# Reading a nanobody interface, mutation by mutation

Our target was a plasmid stabilization protein, or possibly one domain of it: MNTKTYRLTLTAEMHLKKAVRDTKERWGIAQARQYSAALLAGFQHIAENHEGFNSPHRDDLATGTGFLIHLVEHRYIAFQPYDKDTIIIIGIFHESMDMPNRLKELQHMTMHEIATIQRES

Our starting binder was a nanobody of 124 residues: QVKLEESGGGSVQTGGSLRLTCAASGRTISNYDIGWFRQAPGKEREFVSGITGRDGSTGYADSVKGRFTISRDNAKNTVDLQMNSLKPEDTAIYYCAATFLDGDIDLADDYLYWGQGTQVTVSS

Predicted complex (target, then binder):
Amino acid sequence: MNTKTYRLTLTAEMHLKKAVRDTKERWGIAQARQYSAALLAGFQHIAENHEGFNSPHRDDLATGTGFLIHLVEHRYIAFQPYDKDTIIIIGIFHESMDMPNRLKELQHMTMHEIATIQRES
Amino acid sequence: QVKLEESGGGSVQTGGSLRLTCAASGRTISNYDIGWFRQAPGKEREFVSGITGRDGSTGYADSVKGRFTISRDNAKNTVDLQMNSLKPEDTAIYYCAATFLDGDIDLADDYLYWGQGTQVTVSS
């Protein structure tokens, strides 16, 4: 029985919503449904497998931030382990974005948003 | 992975009541818009009722106003549709749908996730 799971910060939820809405506007609801399902499956895959990833972390994109990075569906997924069964998704960025600056902007917000998740659980 | 399951369907006589439940698993849906849609044989799927995630605002199709009540239970991760004063015209498969897009709650094309449906049959 798999107990691994993920949660999104408020900021990551906004990123997800924008990515899926942009897909709907450009390509229609059918593509948006496929894309959102693929992203959510990717988050679950990260939650289940991140400790065993053989691929290099993209620490070159995350240096100085403390976040881990994994690529899903042309998006860099920034995440952080929370406890033994849970990761926190902190950002979802198009692979062409300026990642070092985006990750630094998230660093100070992440502690507050994680604390909010703790109170709500 | 958002998985929606409808329950509470069945057969009832005209004037009766049923309570449908949409239960979500995989993710909390407290911030999602939830809609109930129905489809009778040979007809297009139509909006029945919806409840928003952000402020809990509700909407109803004119054909069910005053008879149906939608409610959300965040602790159970469910949304219920209480259906009173049922009519034969309410006979349909009822579907629960969820979305985190900020669209119109009555538009099926704004909904990302769909349950498999539950049959409601109202006899004369």

The site lay on a helical face of the target, where Leu16, Val20 and Leu40 offered hydrophobic surface beside the positive charges of Lys17, Arg21, Lys24 and Arg33. The binder covered it mainly with CDR3, while its CDR1 residue Arg27 formed a salt bridge with target Glu13. Numbering here runs sequentially along each chain, without an antibody scheme.

Every structure and every effect on binding was computed rather than measured. Each variant was built on, and compared with, the best design up to that point, which we will call the parent.

## 1. D102S and Y113E

We began in CDR3, where Asp102 formed a salt bridge with target Lys17, and Tyr113 grazed target Ser36 and Leu40. Once D102S and Y113E were introduced, the predicted interaction weakened sharply. No reliable binding pose emerged. Losing the charge pair could have hurt, as could placing a carboxylate beside a leucine.

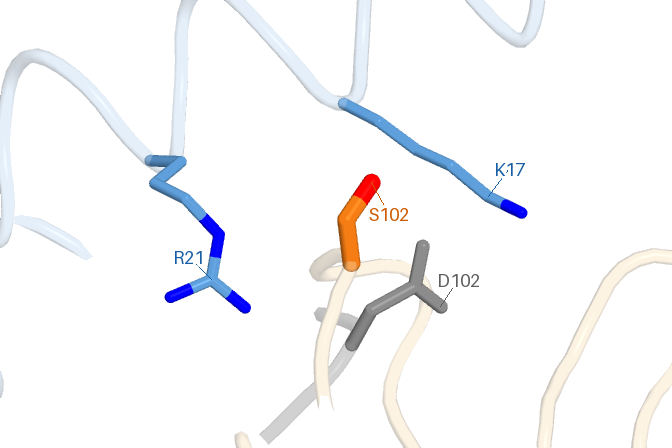
D102S near target Lys17 and Arg21, with the old side chain gray, the new one orange and target residues blue. Only one of the repeated predictions is pictured each time, with dashes for its possible hydrogen bonds; the text goes by what most predictions agree on, which may be fewer bonds.

## 2. D110N and Y113F

Again from the starting design, D110N neutralized a CDR3 aspartate paired with target Lys24, and Y113F removed the hydroxyl from the ring near target Leu40. What the pair did to predicted binding was strengthen it, and this variant became the parent. Asn110 only brushed Lys24, but Phe113 packed on Leu40, and binder Gln1 reached target Ala41. A less polar ring plausibly suited the leucine, though neither mutation was tested alone.

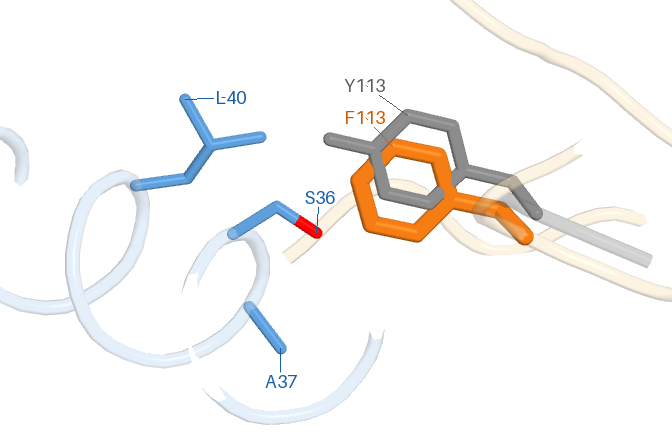
Y113F with target Ser36, Ala37 and Leu40.

## 3. T28R and D109V

Thr28, in CDR1, had no lasting contact, while Asp109, in CDR3, shared a backbone hydrogen bond with target Lys24. The T28R and D109V variant lost a great deal of predicted affinity. It could not be placed with confidence. Both mutations made the binder more positive, perhaps a poor match for this basic surface.

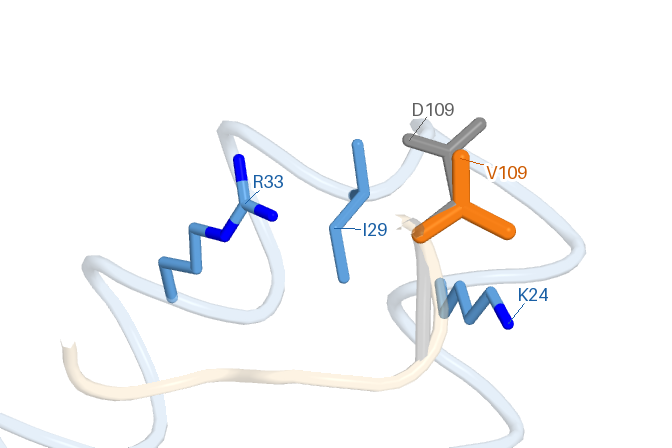
D109V, overlaid on the earlier design's pose, with target Lys24, Ile29 and Arg33.

## 4. D102S and N110R

In this parent, Asp102 only skimmed target Lys17 and Arg21, and Asn110 skimmed Lys24. The computed effect of D102S with N110R was strongly unfavorable for binding. Again there was no trustworthy pose. Removing an acid and adding an arginine opposite basic residues may have created repulsion.

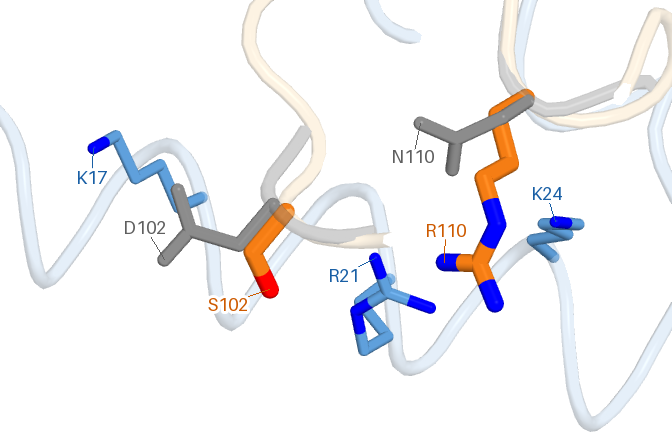
D102S and N110R, overlaid on the earlier design's pose, with target Lys17, Arg21 and Lys24.

## 5. I29Q

Ile29, in CDR1, made no consistent contact with the target. With I29Q in place, the predicted interaction strengthened, giving us a new parent. Yet Gln29 found no steady partner either, and the binder lost both the Gln1 contact and Arg27's salt bridge. The contacts did not explain this gain.

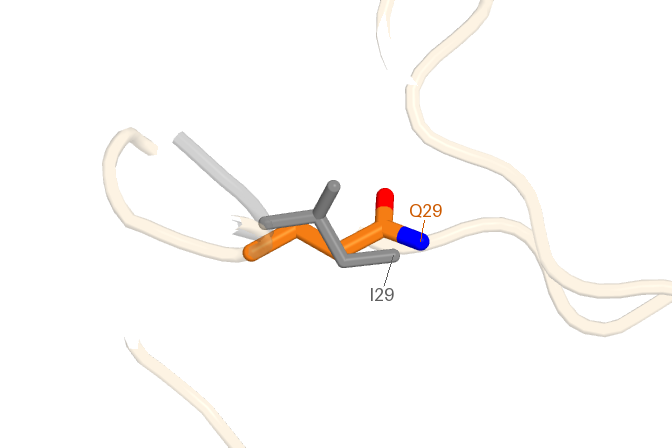
I29Q, with no target residue near enough to be drawn.

## 6. F113N

F113N put a small polar amide in place of the ring resting on target Leu40. What it did to modelled binding was weaken it. Asn113 held no steady contact, and binder Asp109 lost its hydrogen bond, although Gln29 reached target Arg7. The amide was probably too short and too polar to cover the leucine.

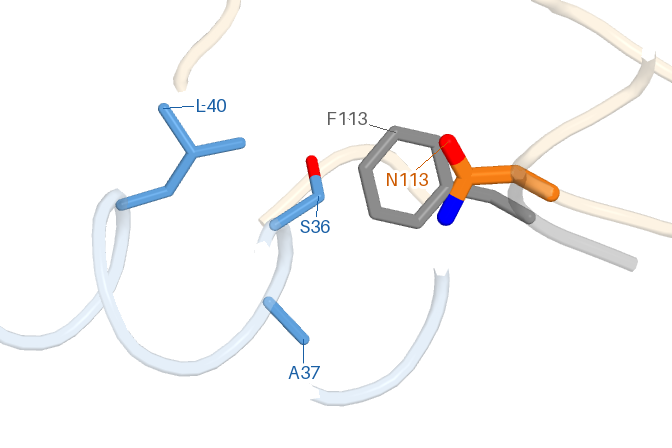
F113N with target Ser36, Ala37 and Leu40.

## 7. L101Y

Leu101, in CDR3, lay against target Val20 and Arg21. The L101Y variant was predicted to lose much of its affinity. Tyr101 still touched Val20, but traded Arg21 for Lys17 and Lys24. Notice that making contact was not enough: leucine's compact, nonpolar shape probably fitted this spot better.

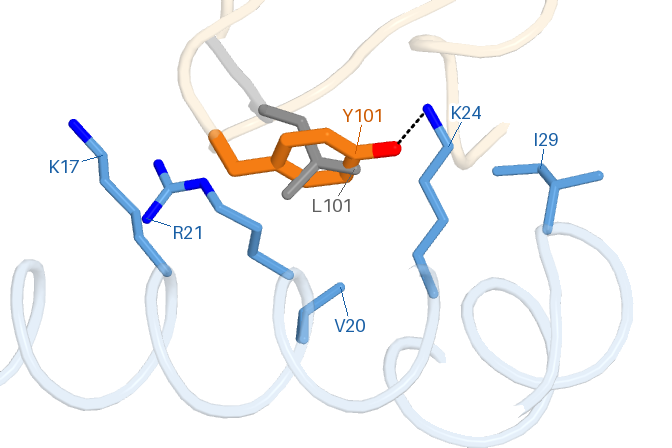
L101Y with target Lys17, Val20, Arg21, Lys24 and Ile29.

## 8. R27V and S30M

Back in CDR1, Arg27 now leaned on target Tyr6, and Ser30 had no regular partner. The predicted effect of R27V with S30M was favorable for binding, and both were carried forward.

Val27 packed on target Leu40, and Met30 on Leu8 and Leu16. Binder Gln29 gained a hydrogen bond to target Thr5, Asp102 regained its salt bridge, and Phe113 reached Ser36, while Phe100 let go of Lys17 and Asn110 lost a hydrogen bond to Lys24. Together, the new side chains apparently extended the hydrophobic interface across the target's leucines.

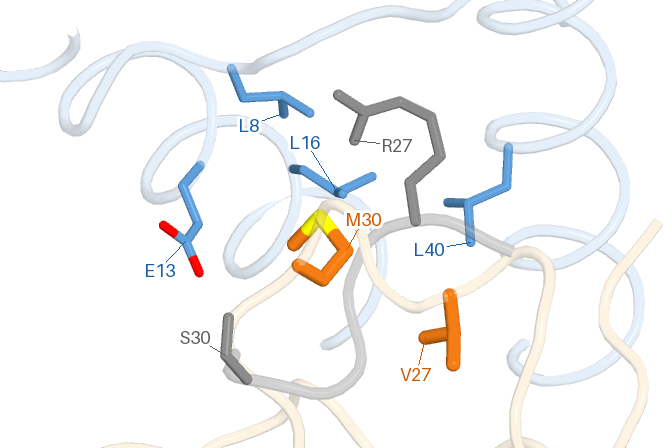
R27V and S30M, with the old binder overlaid on the new pose, beside target Leu8, Glu13, Leu16 and Leu40.

## 9. D109R and F113L

Asp109 had its backbone hydrogen bond to target Lys24, and Phe113 now covered Ser36, Ala37 and Leu40. Once D109R and F113L were introduced, the computed interaction became far weaker. Arg109 merely grazed Lys24, Ile29 and Arg33, and Leu113 made no lasting contact. Charge repulsion and the loss of the ring were both plausible causes.

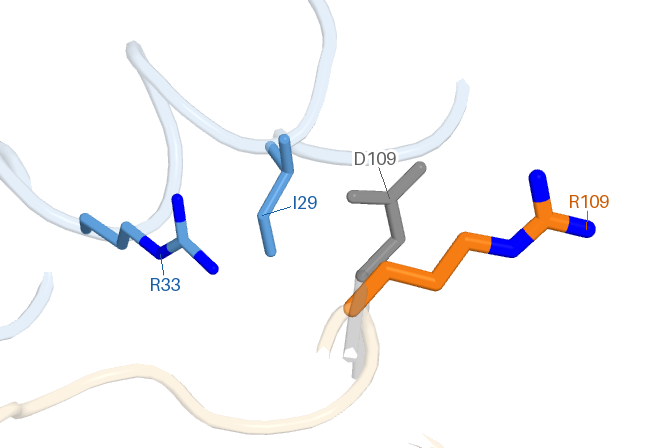
D109R with target Ile29 and Arg33.

## 10. Q29G

Gln29 hydrogen-bonded to Thr5 and packed on Tyr6, both on a target strand. What Q29G did to predicted binding was leave it about as it was, so we kept glutamine. Gly29 bonded backbone to backbone with target Leu8, and binder Gly26 made a backbone hydrogen bond to Tyr6. Met30 shifted from Leu8 to Tyr6, and binder Val2 reached Leu40. These contacts seemed to compensate for the missing side chain.

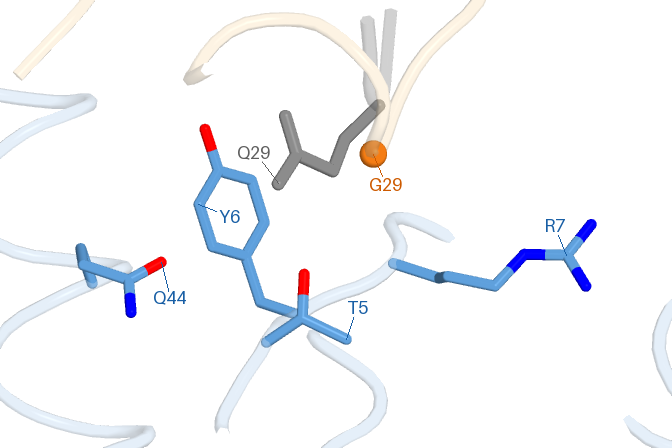
Q29G with target Thr5, Tyr6, Arg7 and Gln44.

## 11. F100I and L112T

In CDR3, Phe100 spanned target Leu16, Val20, Ser36 and Leu40, while Leu112 sat against Val20, Ala32 and Arg33. The F100I and L112T variant suffered a large loss of predicted affinity. Ile100 kept only Leu16, and Thr112 just brushed Ile29, Arg33 and Ser36. Shrinking both probably hollowed out the hydrophobic center, even though binder Met30 reached Leu40.

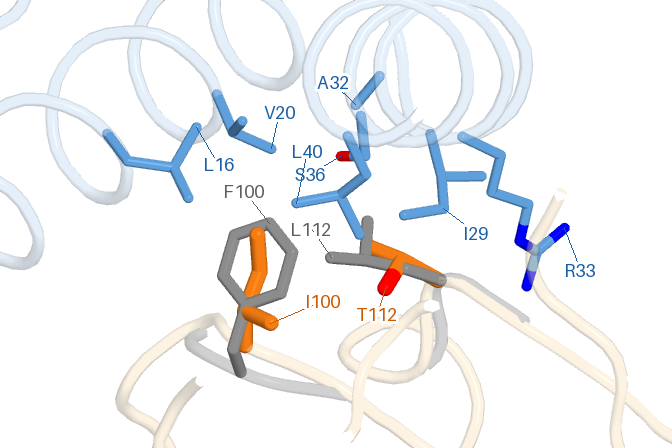
F100I and L112T with target Leu16, Val20, Ile29, Ala32, Arg33, Ser36 and Leu40.

## 12. L101K and D109Y

L101K replaced the leucine on target Val20 and Arg21, and D109Y replaced the aspartate beside Lys24. Their modelled effect on binding was highly unfavorable. No dependable pose was found. A lysine facing a basic helix was one suspect, and the loss of a nearby acid was another.

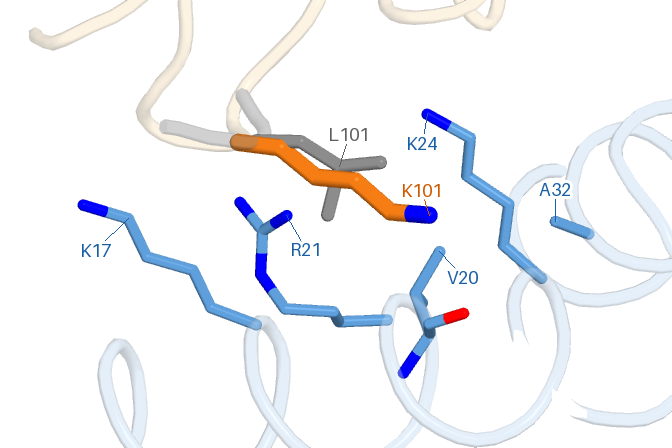
L101K, overlaid on the earlier design's pose, with target Lys17, Val20, Arg21, Lys24 and Ala32.

## 13. Q29I and N110D

Here two starting residues returned, replacing Gln29, which touched target Thr5 and Tyr6, and Asn110, which grazed Lys24. With Q29I and N110D introduced, the predicted interaction weakened. Asp110 restored the salt bridge to Lys24, but Ile29 had no steady contact, and binder Val27 and Met30 left their leucines. The recovered charge pair apparently could not offset the loosened CDR1.

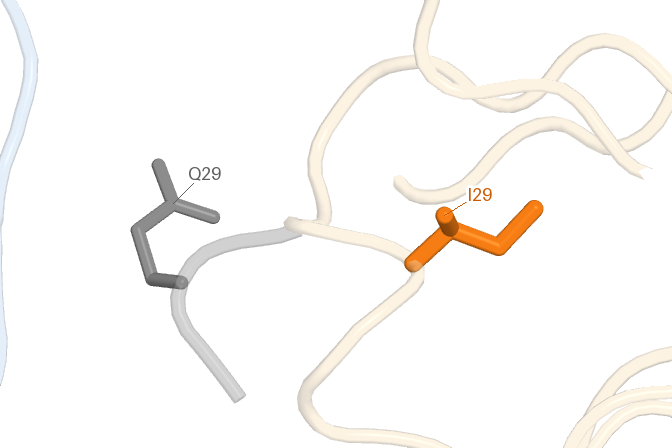
Q29I, with the old binder overlaid on the new pose and no target residue near enough to be drawn.

## 14. V27I

V27I added a methylene to the side chain packed on target Leu40. What it did to computed binding was leave it essentially unchanged, and valine stayed. Ile27 touched Leu40 only lightly, suggesting that the extra bulk had nothing useful to fill.

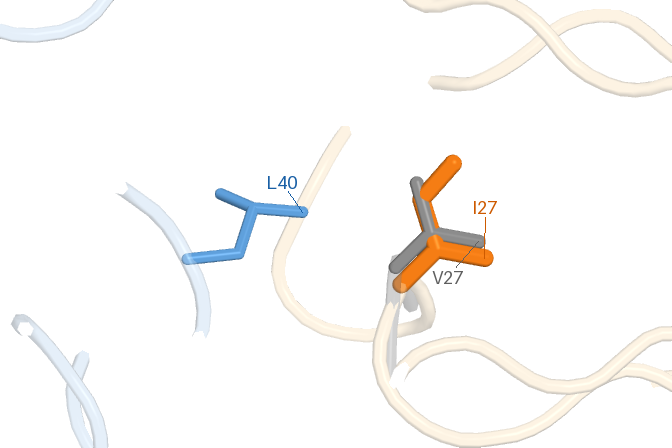
V27I with target Leu40.

## 15. M30Y and D102Y

Met30 rested on target Leu8 and Leu16, and Asp102 was paired with Lys17. The M30Y and D102Y variant lost predicted affinity. Tyr30 only grazed target Glu13, while Tyr102 exchanged the salt bridge for a backbone hydrogen bond with Arg21. Binder Val27 and Gln29 also lost their holds on Leu40 and Thr5. Flexible methionine may have settled among the leucines more easily than a rigid ring, but the lost charge could matter too.

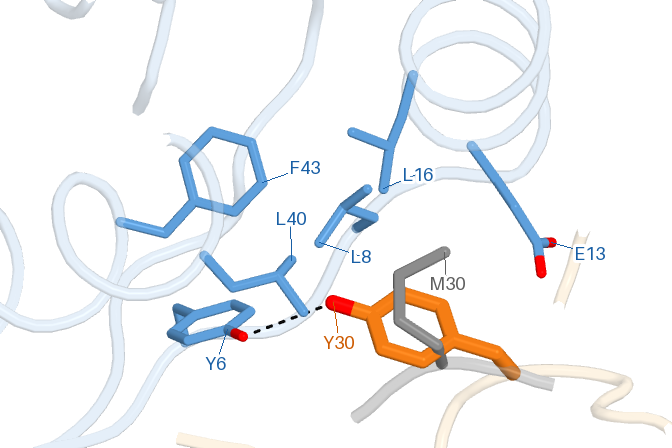
M30Y with target Tyr6, Leu8, Glu13, Leu16, Leu40 and Phe43.

## 16. D102F and Y111D

D102F removed the acid paired with target Lys17, and Y111D changed a CDR3 residue that shared a backbone hydrogen bond with Arg33. The predicted effect was severely unfavorable for binding. The complex had no confident arrangement. Evidently an acid at 111 did not make up for the changes, and the tyrosine may have helped shape the loop.

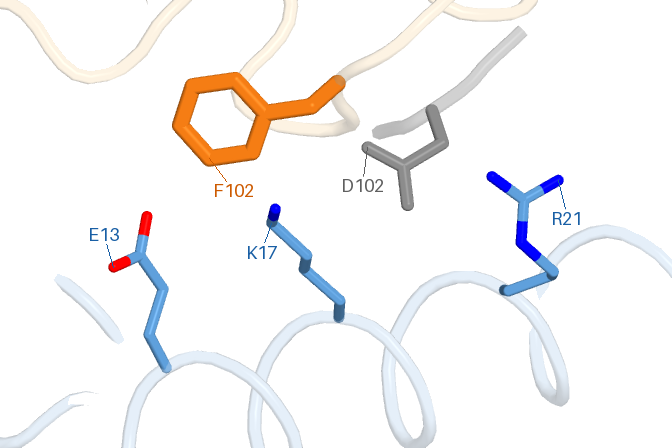
D102F, overlaid on the earlier design's pose, with target Glu13, Lys17 and Arg21.

## 17. F113A

F113A cut the ring on target Ser36, Ala37 and Leu40 down to a methyl group. Once it was introduced, the modelled interaction weakened. Ala113 made no steady contact, and CDR1 shifted, with Val27 leaving target Leu40 and Gln29 moving from Thr5 and Tyr6 to Arg7. As with asparagine, the likely problem was the loss of a broad nonpolar surface.

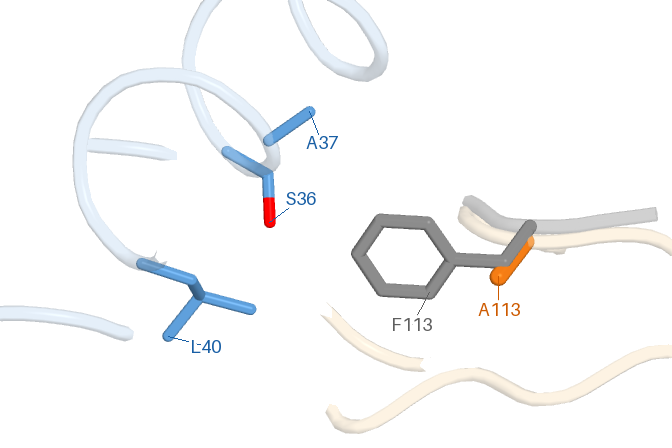
F113A with target Ser36, Ala37 and Leu40.

## 18. V27F and L101D

Val27 packed on target Leu40, and Leu101 on Val20 and Arg21. What V27F and L101D did to predicted binding was weaken it greatly. Phe27 only skimmed Tyr6 and Leu40, and binder Gln29 lost its strand contacts. Asp101 formed a salt bridge with Lys24 but gave up leucine's packing, probably a poor trade, although the ring at 27 may have shared the blame.

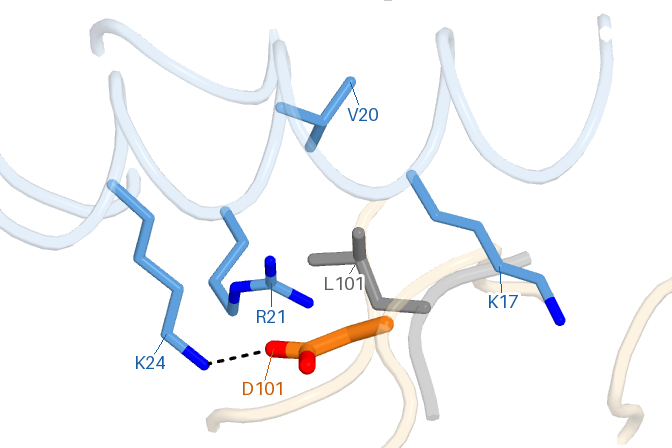
L101D with target Lys17, Val20, Arg21 and Lys24.

## What this target wants

The best design was variant 8, which carried R27V, I29Q, S30M, D110N and Y113F: QVKLEESGGGSVQTGGSLRLTCAASGVTQMNYDIGWFRQAPGKEREFVSGITGRDGSTGYADSVKGRFTISRDNAKNTVDLQMNSLKPEDTAIYYCAATFLDGDIDLADNYLFWGQGTQVTVSS

Its modelled interface was confident, and it was predicted to bind far better than the starting nanobody.

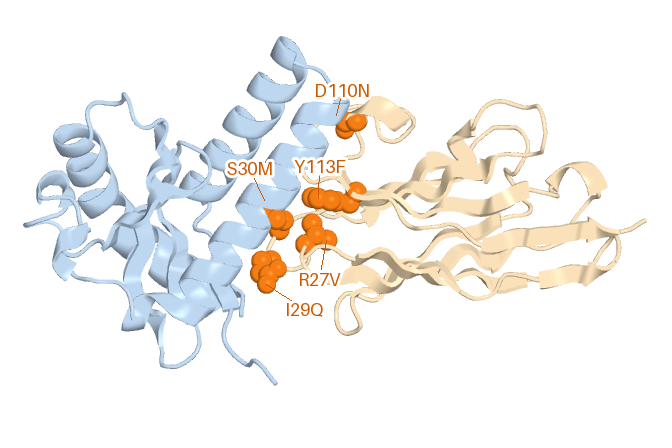
The whole final complex, with the target pale blue, the binder pale orange and side chains that differ from the start as orange spheres.

The predictions favored a hydrophobic center in CDR3, with Phe100, Leu101 and Leu112 gathered around target Val20, and Phe113 over Ser36, Ala37 and Leu40. Single mutations supported leucine at 101 and the ring at 113, whereas 100 and 112 were only changed together.

In CDR1, they favored valine or isoleucine at 27 and methionine at 30, facing the target's leucines. Position 29 did about equally well with glutamine or glycine, each able to hydrogen-bond with the target's strand.

Along the basic edge, they favored keeping Asp102 opposite Lys17, and Asp109 and Tyr111 with their backbone hydrogen bonds to Lys24 and Arg33, though these residues were never mutated alone. Neutral asparagine served at 110. Binder Arg54, in CDR2, remained near the like charge of Lys17 and went untested.

The predictions argued against adding positive charge to CDR3, shrinking its hydrophobic side chains, putting tyrosine at 101, or giving up packing to gain a salt bridge.